A site built mostly from loops poses an awkward chemical problem. Nonpolar side chains lie among charged ones, and backbone groups that a helix or sheet would pair internally may face the solvent, so a binder has to cover the greasy parts without stranding the polar ones. The site considered here is of this kind, and belongs to the glycerol operon regulatory protein from Tissierellia. The binder is a 63-residue helical minibinder.

The target sequence, which may be a single domain of the protein, is: MDTLGKVQSVDKALLILKLLADKGREMKLTEISDELDINKSTLHGIISTLKYHGYVDQDGKTQKYRLGLYLIELGEIAARSLDIINITSPIIEQVSQKLRETVHIASLDNFEVVYVNKRESNQSMRIFTSIGSRNPAYCTGVGKAILAFLDDDIINGLIPDKLEQFTPNTITDRQKFKNSLKKIRENGYAFDREEFSVGLTCVAAPIFDSTGKAKYAISVSGPTVRMTEEKVRESIEIIREAALDISRKIGYRD

The starting binder is: SREKALKQMRKIERDQKMYMDYYRREIRKNSGAEREVLKSYKKQYNAIFERFLAYFQNKADNS

The predicted pose of the binder on its target:
Amino acid sequence: MDTLGKVQSVDKALLILKLLADKGREMKLTEISDELDINKSTLHGIISTLKYHGYVDQDGKTQKYRLGLYLIELGEIAARSLDIINITSPIIEQVSQKLRETVHIASLDNFEVVYVNKRESNQSMRIFTSIGSRNPAYCTGVGKAILAFLDDDIINGLIPDKLEQFTPNTITDRQKFKNSLKKIRENGYAFDREEFSVGLTCVAAPIFDSTGKAKYAISVSGPTVRMTEEKVRESIEIIREAALDISRKIGYRD
Amino acid sequence: SREKALKQMRKIERDQKMYMDYYRREIRKNSGAEREVLKSYKKQYNAIFERFLAYFQNKADNS
């Protein structure tokens, strides 16, 4: 643990927030103390400060803690400052209407994708993702679409030694995975047939910024039973066109 | 490992329940040809889930 350049009480406050988010349920003080190995008196002081500012709420009957409502306000303010949400919203609306499936915009953070915009169609199967949620990059269409256009040195530094298997279709061999990225680079789109989620098939395309770097990806995701060969071909065409449109709007010059 | 395979099976079972519940609801909302298409999709999805569960069960048994 590197304590240089960190304020310990701030770091602990942030770890409390992360724990509450990861658990997805209310927690007693003693549970938080045990999970984070923070003594109760120190924890009580920090969590009381978080509560005072609205980052944590406490149930008056059970005394359990949960994430506070102020985080919704901060999240909305942060999201509104992202130009990408405003640019992509009308485009993903149109794509979702045409394909009648769920459309996502994602960015890459280390070896995970972070979903930054989403549009569901009335007909779409519910895909249990939320804005800000994270998935592994190597087994998602959006992740592979971005990874395929990074420099080889960057990709090699990002690939972990061991790739977890989520389904029988997950690519877990390092060399096979790198070969798949080369094909994606050549084709201009990524394909995820049940590599992360059973029964879900995704088509994705990279979105390039003004420097020519892949910053985001757009995807369409639907149930595998509806993602027929014909539907996939149509999706590739529409998604690649949308990705180029978005890229130009954020400054990409072909 | 056996534990990793069992972990994936639990995730697949959770997803299976979610999707089957979704299709049950959609089937109730619809009638005629649309209902029959949904029933076919539900059957096909369940077969996919069962195939993947069998794959990880075999991995767990052979660990």

All structures and effects on binding described here are computational predictions, not measurements. Each trial makes one mutation in the baseline, meaning the best design so far, and is judged against it.

The first trial introduces F52→Y in helix 2 of the binder, and the predicted interaction with the target weakens. Tyrosine keeps the aromatic ring and adds a hydroxyl, making the side chain longer and more polar. Neither the starting design nor this variant can be placed reliably on the target, so contacts cannot explain the difference. The starting design remains the baseline.

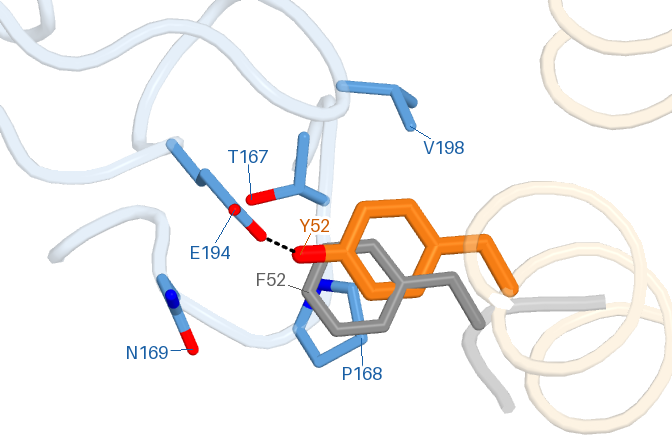
F52→Y is shown with the old side chain in gray, the new one in orange, and target residues T167, P168, N169, E194 and V198 in blue. The close-ups each come from a single predicted structure, whose polar contacts are dashed; the text goes by what most predictions agree on, which may be fewer bonds.

Following Y22→Q in helix 1, the target is expected to be bound better than by the baseline. The binder now takes up a credible position, with Q22 resting against target M125. Glutamine is slimmer and more flexible than tyrosine and may fit more easily beside this loop, although there is no dependable picture of Y22 to compare it with. The mutation is carried forward.

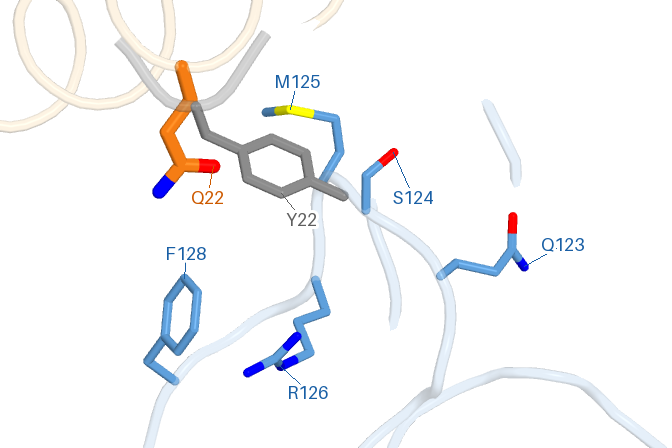
Y22→Q is shown beside target residues Q123, S124, M125, R126 and F128.

Against the baseline, K11→R in helix 1 is predicted to make a better binder. The lysine only grazes target F196, whereas the arginine hydrogen-bonds to the backbone of target F166 and F196 and lies against F166. Since the charge is the same, the gain probably comes from the guanidinium group, whose flat array of hydrogen-bond donors can bridge backbone carbonyls on separate loops. R11 joins Q22 in the baseline.

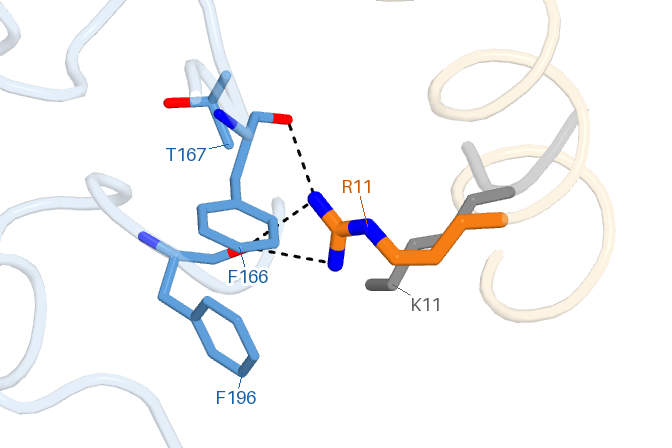
K11→R is shown with target residues F166, T167 and F196.

For R51→K in helix 2, the model indicates essentially unaltered binding. Neither side chain keeps a lasting contact with the target, and the positive charge is conserved. Elsewhere, binder Q22 gains a hydrogen bond to the backbone of target R126, but this brings no clear advantage. The baseline keeps R51.

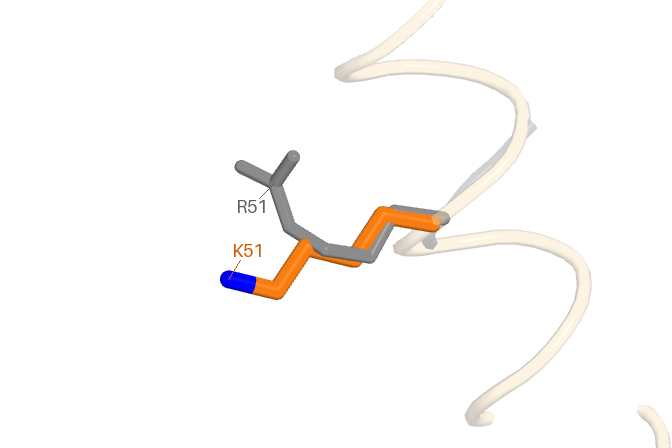
R51→K is shown with no target residue near enough to be drawn.

The model says F56→L in helix 2 greatly weakens the interface. The phenylalanine lies along target Q165, F166, T167 and P168, and with leucine the binder no longer has a well-defined placement. Leucine is also hydrophobic, which suggests that this stretch of loop needs the reach and broad, flat face of the ring. F56 stays.

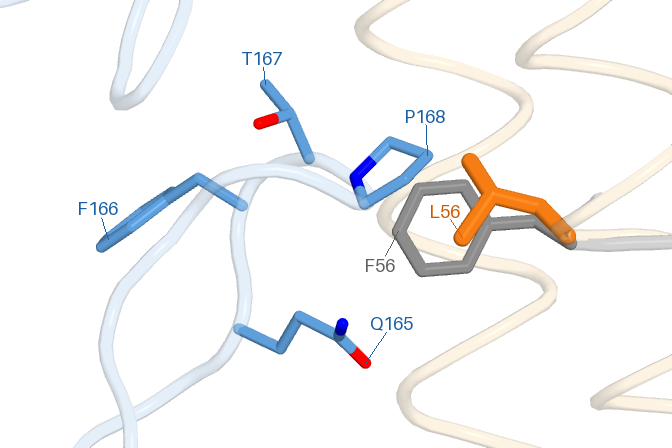
F56→L is laid onto the baseline's pose, beside target residues Q165, F166, T167 and P168.

Once E26→R is introduced in helix 1, the computed interaction weakens. The glutamate sits against target S124, while the arginine brings a positive charge close to target R226. Repulsion between the arginines is the likely cost, and a new contact between binder I48 and target G199 does not make up for it. E26 is retained.

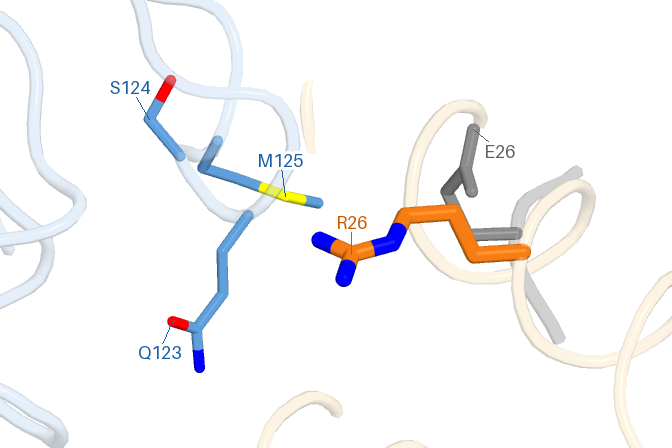
E26→R is shown with target residues Q123, S124 and M125.

Following F52→K in helix 2, the target is predicted to be bound far worse than by the baseline. In the baseline, F52 touches target T167, P168, E194 and V198, but the lysine variant cannot be positioned with any confidence. A pairing with E194 might look attractive on paper. However, the proline and valine make this spot substantially nonpolar, and burying a long, charged side chain against them probably costs more than such a pairing could return. The mutation is dropped.

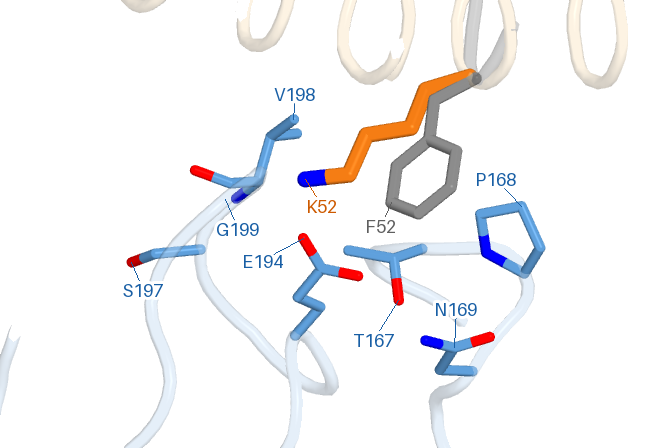
F52→K is laid onto the baseline's pose, among target residues including T167, P168, E194 and V198.

Compared with the baseline, Y55→I in helix 2 is predicted to leave a much poorer binder. The tyrosine hydrogen-bonds to target Q165 and presses against both Q165 and P168. With isoleucine, no trustworthy arrangement of the complex emerges. The shorter, branched side chain lacks both the ring and the hydroxyl, and this trial cannot tell which loss matters more. Y55 stays.

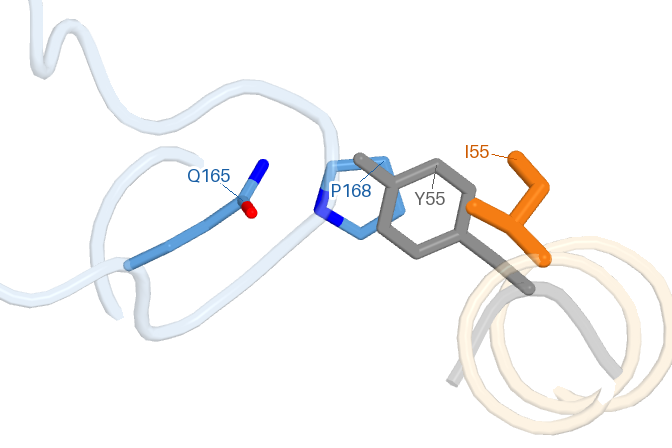
Y55→I is shown with target residues Q165 and P168.

The modelled result for R11→F in helix 1 is impaired binding. The arginine's hydrogen bonds to the backbone of target F166 and F196 disappear, as does its packing against F166, and the phenylalanine finds no stable contact in exchange. The salt bridge from binder K7 to target E164 is also lost. Despite its aromatic neighbors, this position seems to call for well-placed hydrogen-bond donors, a reading that also fits arginine's advantage over lysine. R11 is kept.

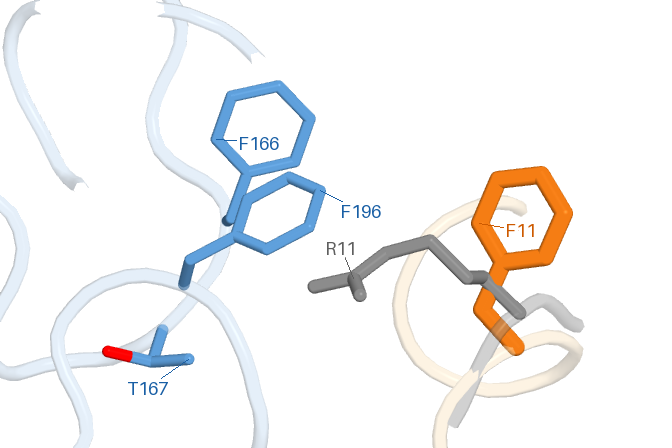
R11→F is shown beside target residues F166, T167 and F196.

According to the model, K7→R in helix 1 leaves the interface about as strong as before. Lysine and arginine each form a salt bridge with target E164. The same exchange helps at binder position 11, where it adds backbone hydrogen bonds, but here either positive group appears to serve. The baseline keeps K7.

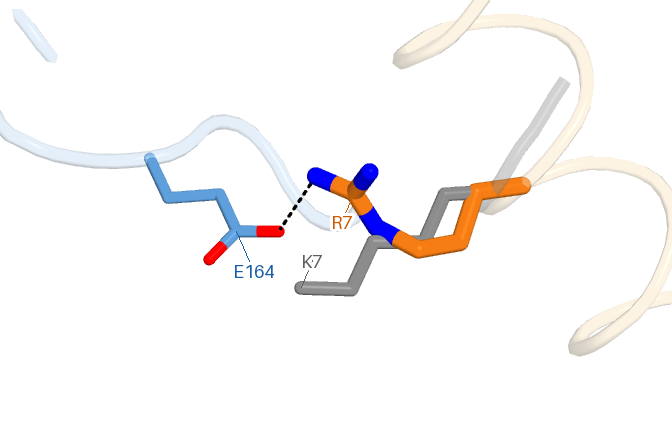
K7→R is shown with target residue E164.

Once F52→A is introduced in helix 2, the predicted interaction strengthens. Alanine keeps the contacts with target P168 and V198 and gives up those with T167 and E194. The interface also shifts elsewhere: binder Q22 hydrogen-bonds to the backbone of target R126, and binder Y45 meets target V225 as binder Q44 leaves it. One plausible reading is that a small nonpolar side chain lets the binder settle more comfortably against the loops. That would also account for the poorer results with bulky tyrosine and long, charged lysine. A52 enters the baseline.

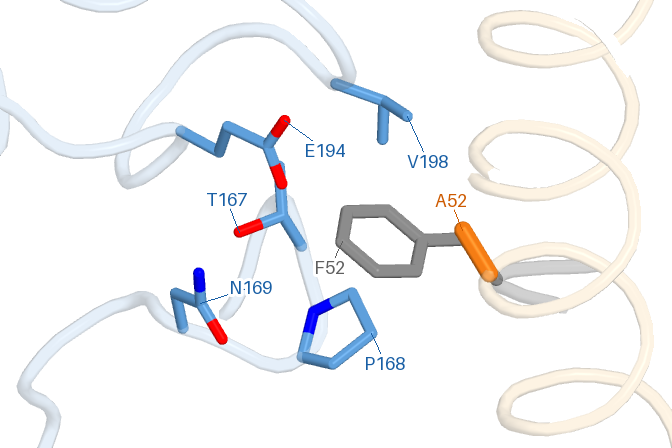
F52→A is shown with target residues T167, P168, N169, E194 and V198.

Following M18→K in helix 1, the target is expected to be bound about as well as by the baseline. Both side chains lean on target F128, presumably because the hydrocarbon part of lysine can stand in for methionine while its charged tip stays in water. Binder R11 gains a hydrogen bond to target S197 without evident benefit. M18 remains.

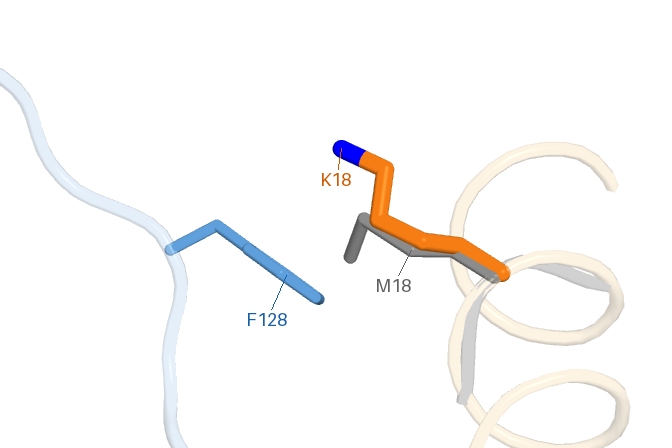
M18→K is shown beside target residue F128.

Against the baseline, Y45→M in helix 2 is predicted to give a better binder. The tyrosine contacts target M125, G199, P223 and V225 and hydrogen-bonds to the backbone of G199. Methionine keeps only the packing against G199 and P223, while binder Q44 regains its contact with target V225. The contacts alone do not explain the improvement, though a flexible nonpolar chain may fit this space with less strain than a rigid ring. M45 is carried forward.

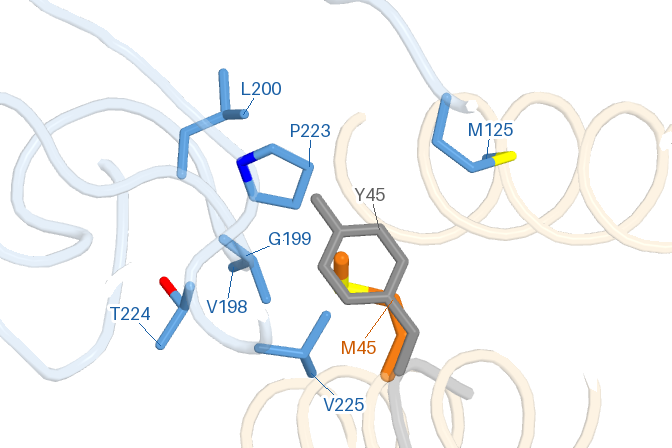
Y45→M is shown among target residues including M125, G199, P223 and V225.

For Y19→F in helix 1, the model reports no real change in binding. Both rings rest on target M125, and phenylalanine also reaches target L200. The hydroxyl therefore looks dispensable, and the added contact brings no clear gain. The baseline keeps Y19.

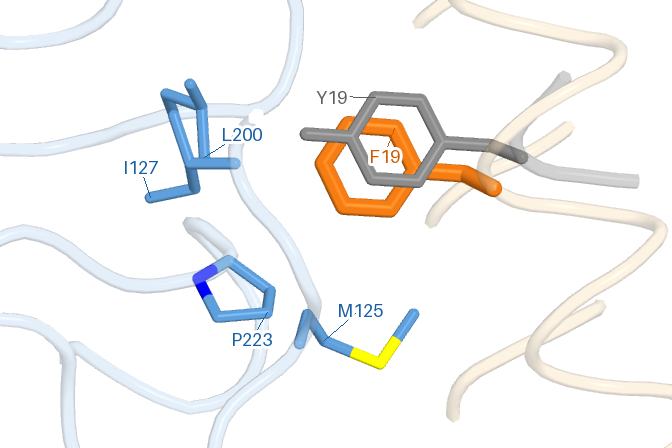
Y19→F is shown with target residues M125, I127, L200 and P223.

The model says Y19→I leaves the strength of the interface roughly intact. Isoleucine only brushes target M125, where tyrosine makes a fuller contact. Taken with the phenylalanine result, this suggests that close packing at binder position 19 contributes little, in contrast to the same substitution at position 55. Y19 again stays.

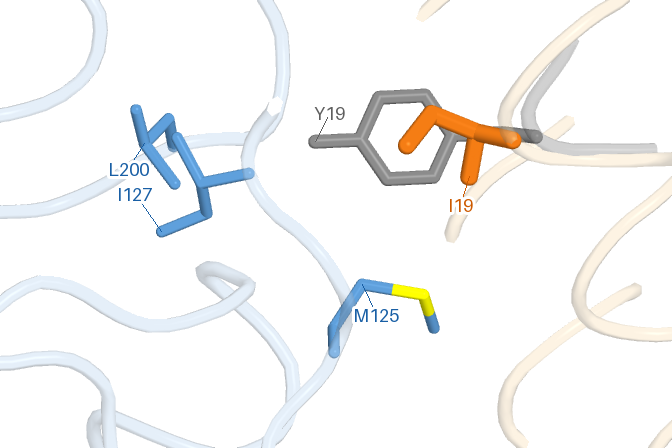
Y19→I is shown with target residues M125, I127 and L200.

The best design of the series combines K11→R, Y22→Q, Y45→M and F52→A. It is predicted to bind far better than the starting design, and its interface is modelled with confidence.

Its sequence is: SREKALKQMRRIERDQKMYMDQYRREIRKNSGAEREVLKSYKKQMNAIFERALAYFQNKADNS

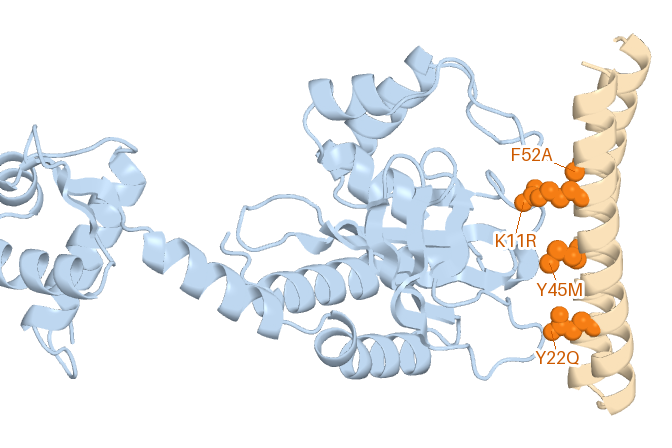
The whole final complex is shown with the target in pale blue, the binder in pale orange, and the side chains that differ from the start as orange spheres.

On helix 2, the predictions favor aromatic side chains at binder positions 55 and 56, where Y55 and F56 cover the target loop from Q165 to P168 and Y55 hydrogen-bonds to Q165. They favor less bulk nearby, with a small alanine at 52 against target P168 and V198, and a flexible methionine at 45 against target G199 and P223. Binder Y41, Q44, I48 and F49 extend the packing over target V198 and T224 to R226, but no trial tests them.

On helix 1, the predictions favor side chains that can hydrogen-bond to the target's loops. In the final complex, binder R11 bonds to the backbone of target F196, binder Q22 to the backbone of target R126 while resting on M125, and binder E26 to target S124. Binder positions 7, 18 and 19, like 51 on helix 2, tolerate the substitutions tried. The choices to avoid, as modelled, are branched aliphatic replacements for the rings at 55 and 56, a bulky or positively charged residue at 52, lysine or phenylalanine at 11, tyrosine at 22 or 45, and a positive charge at 26, close to target R226.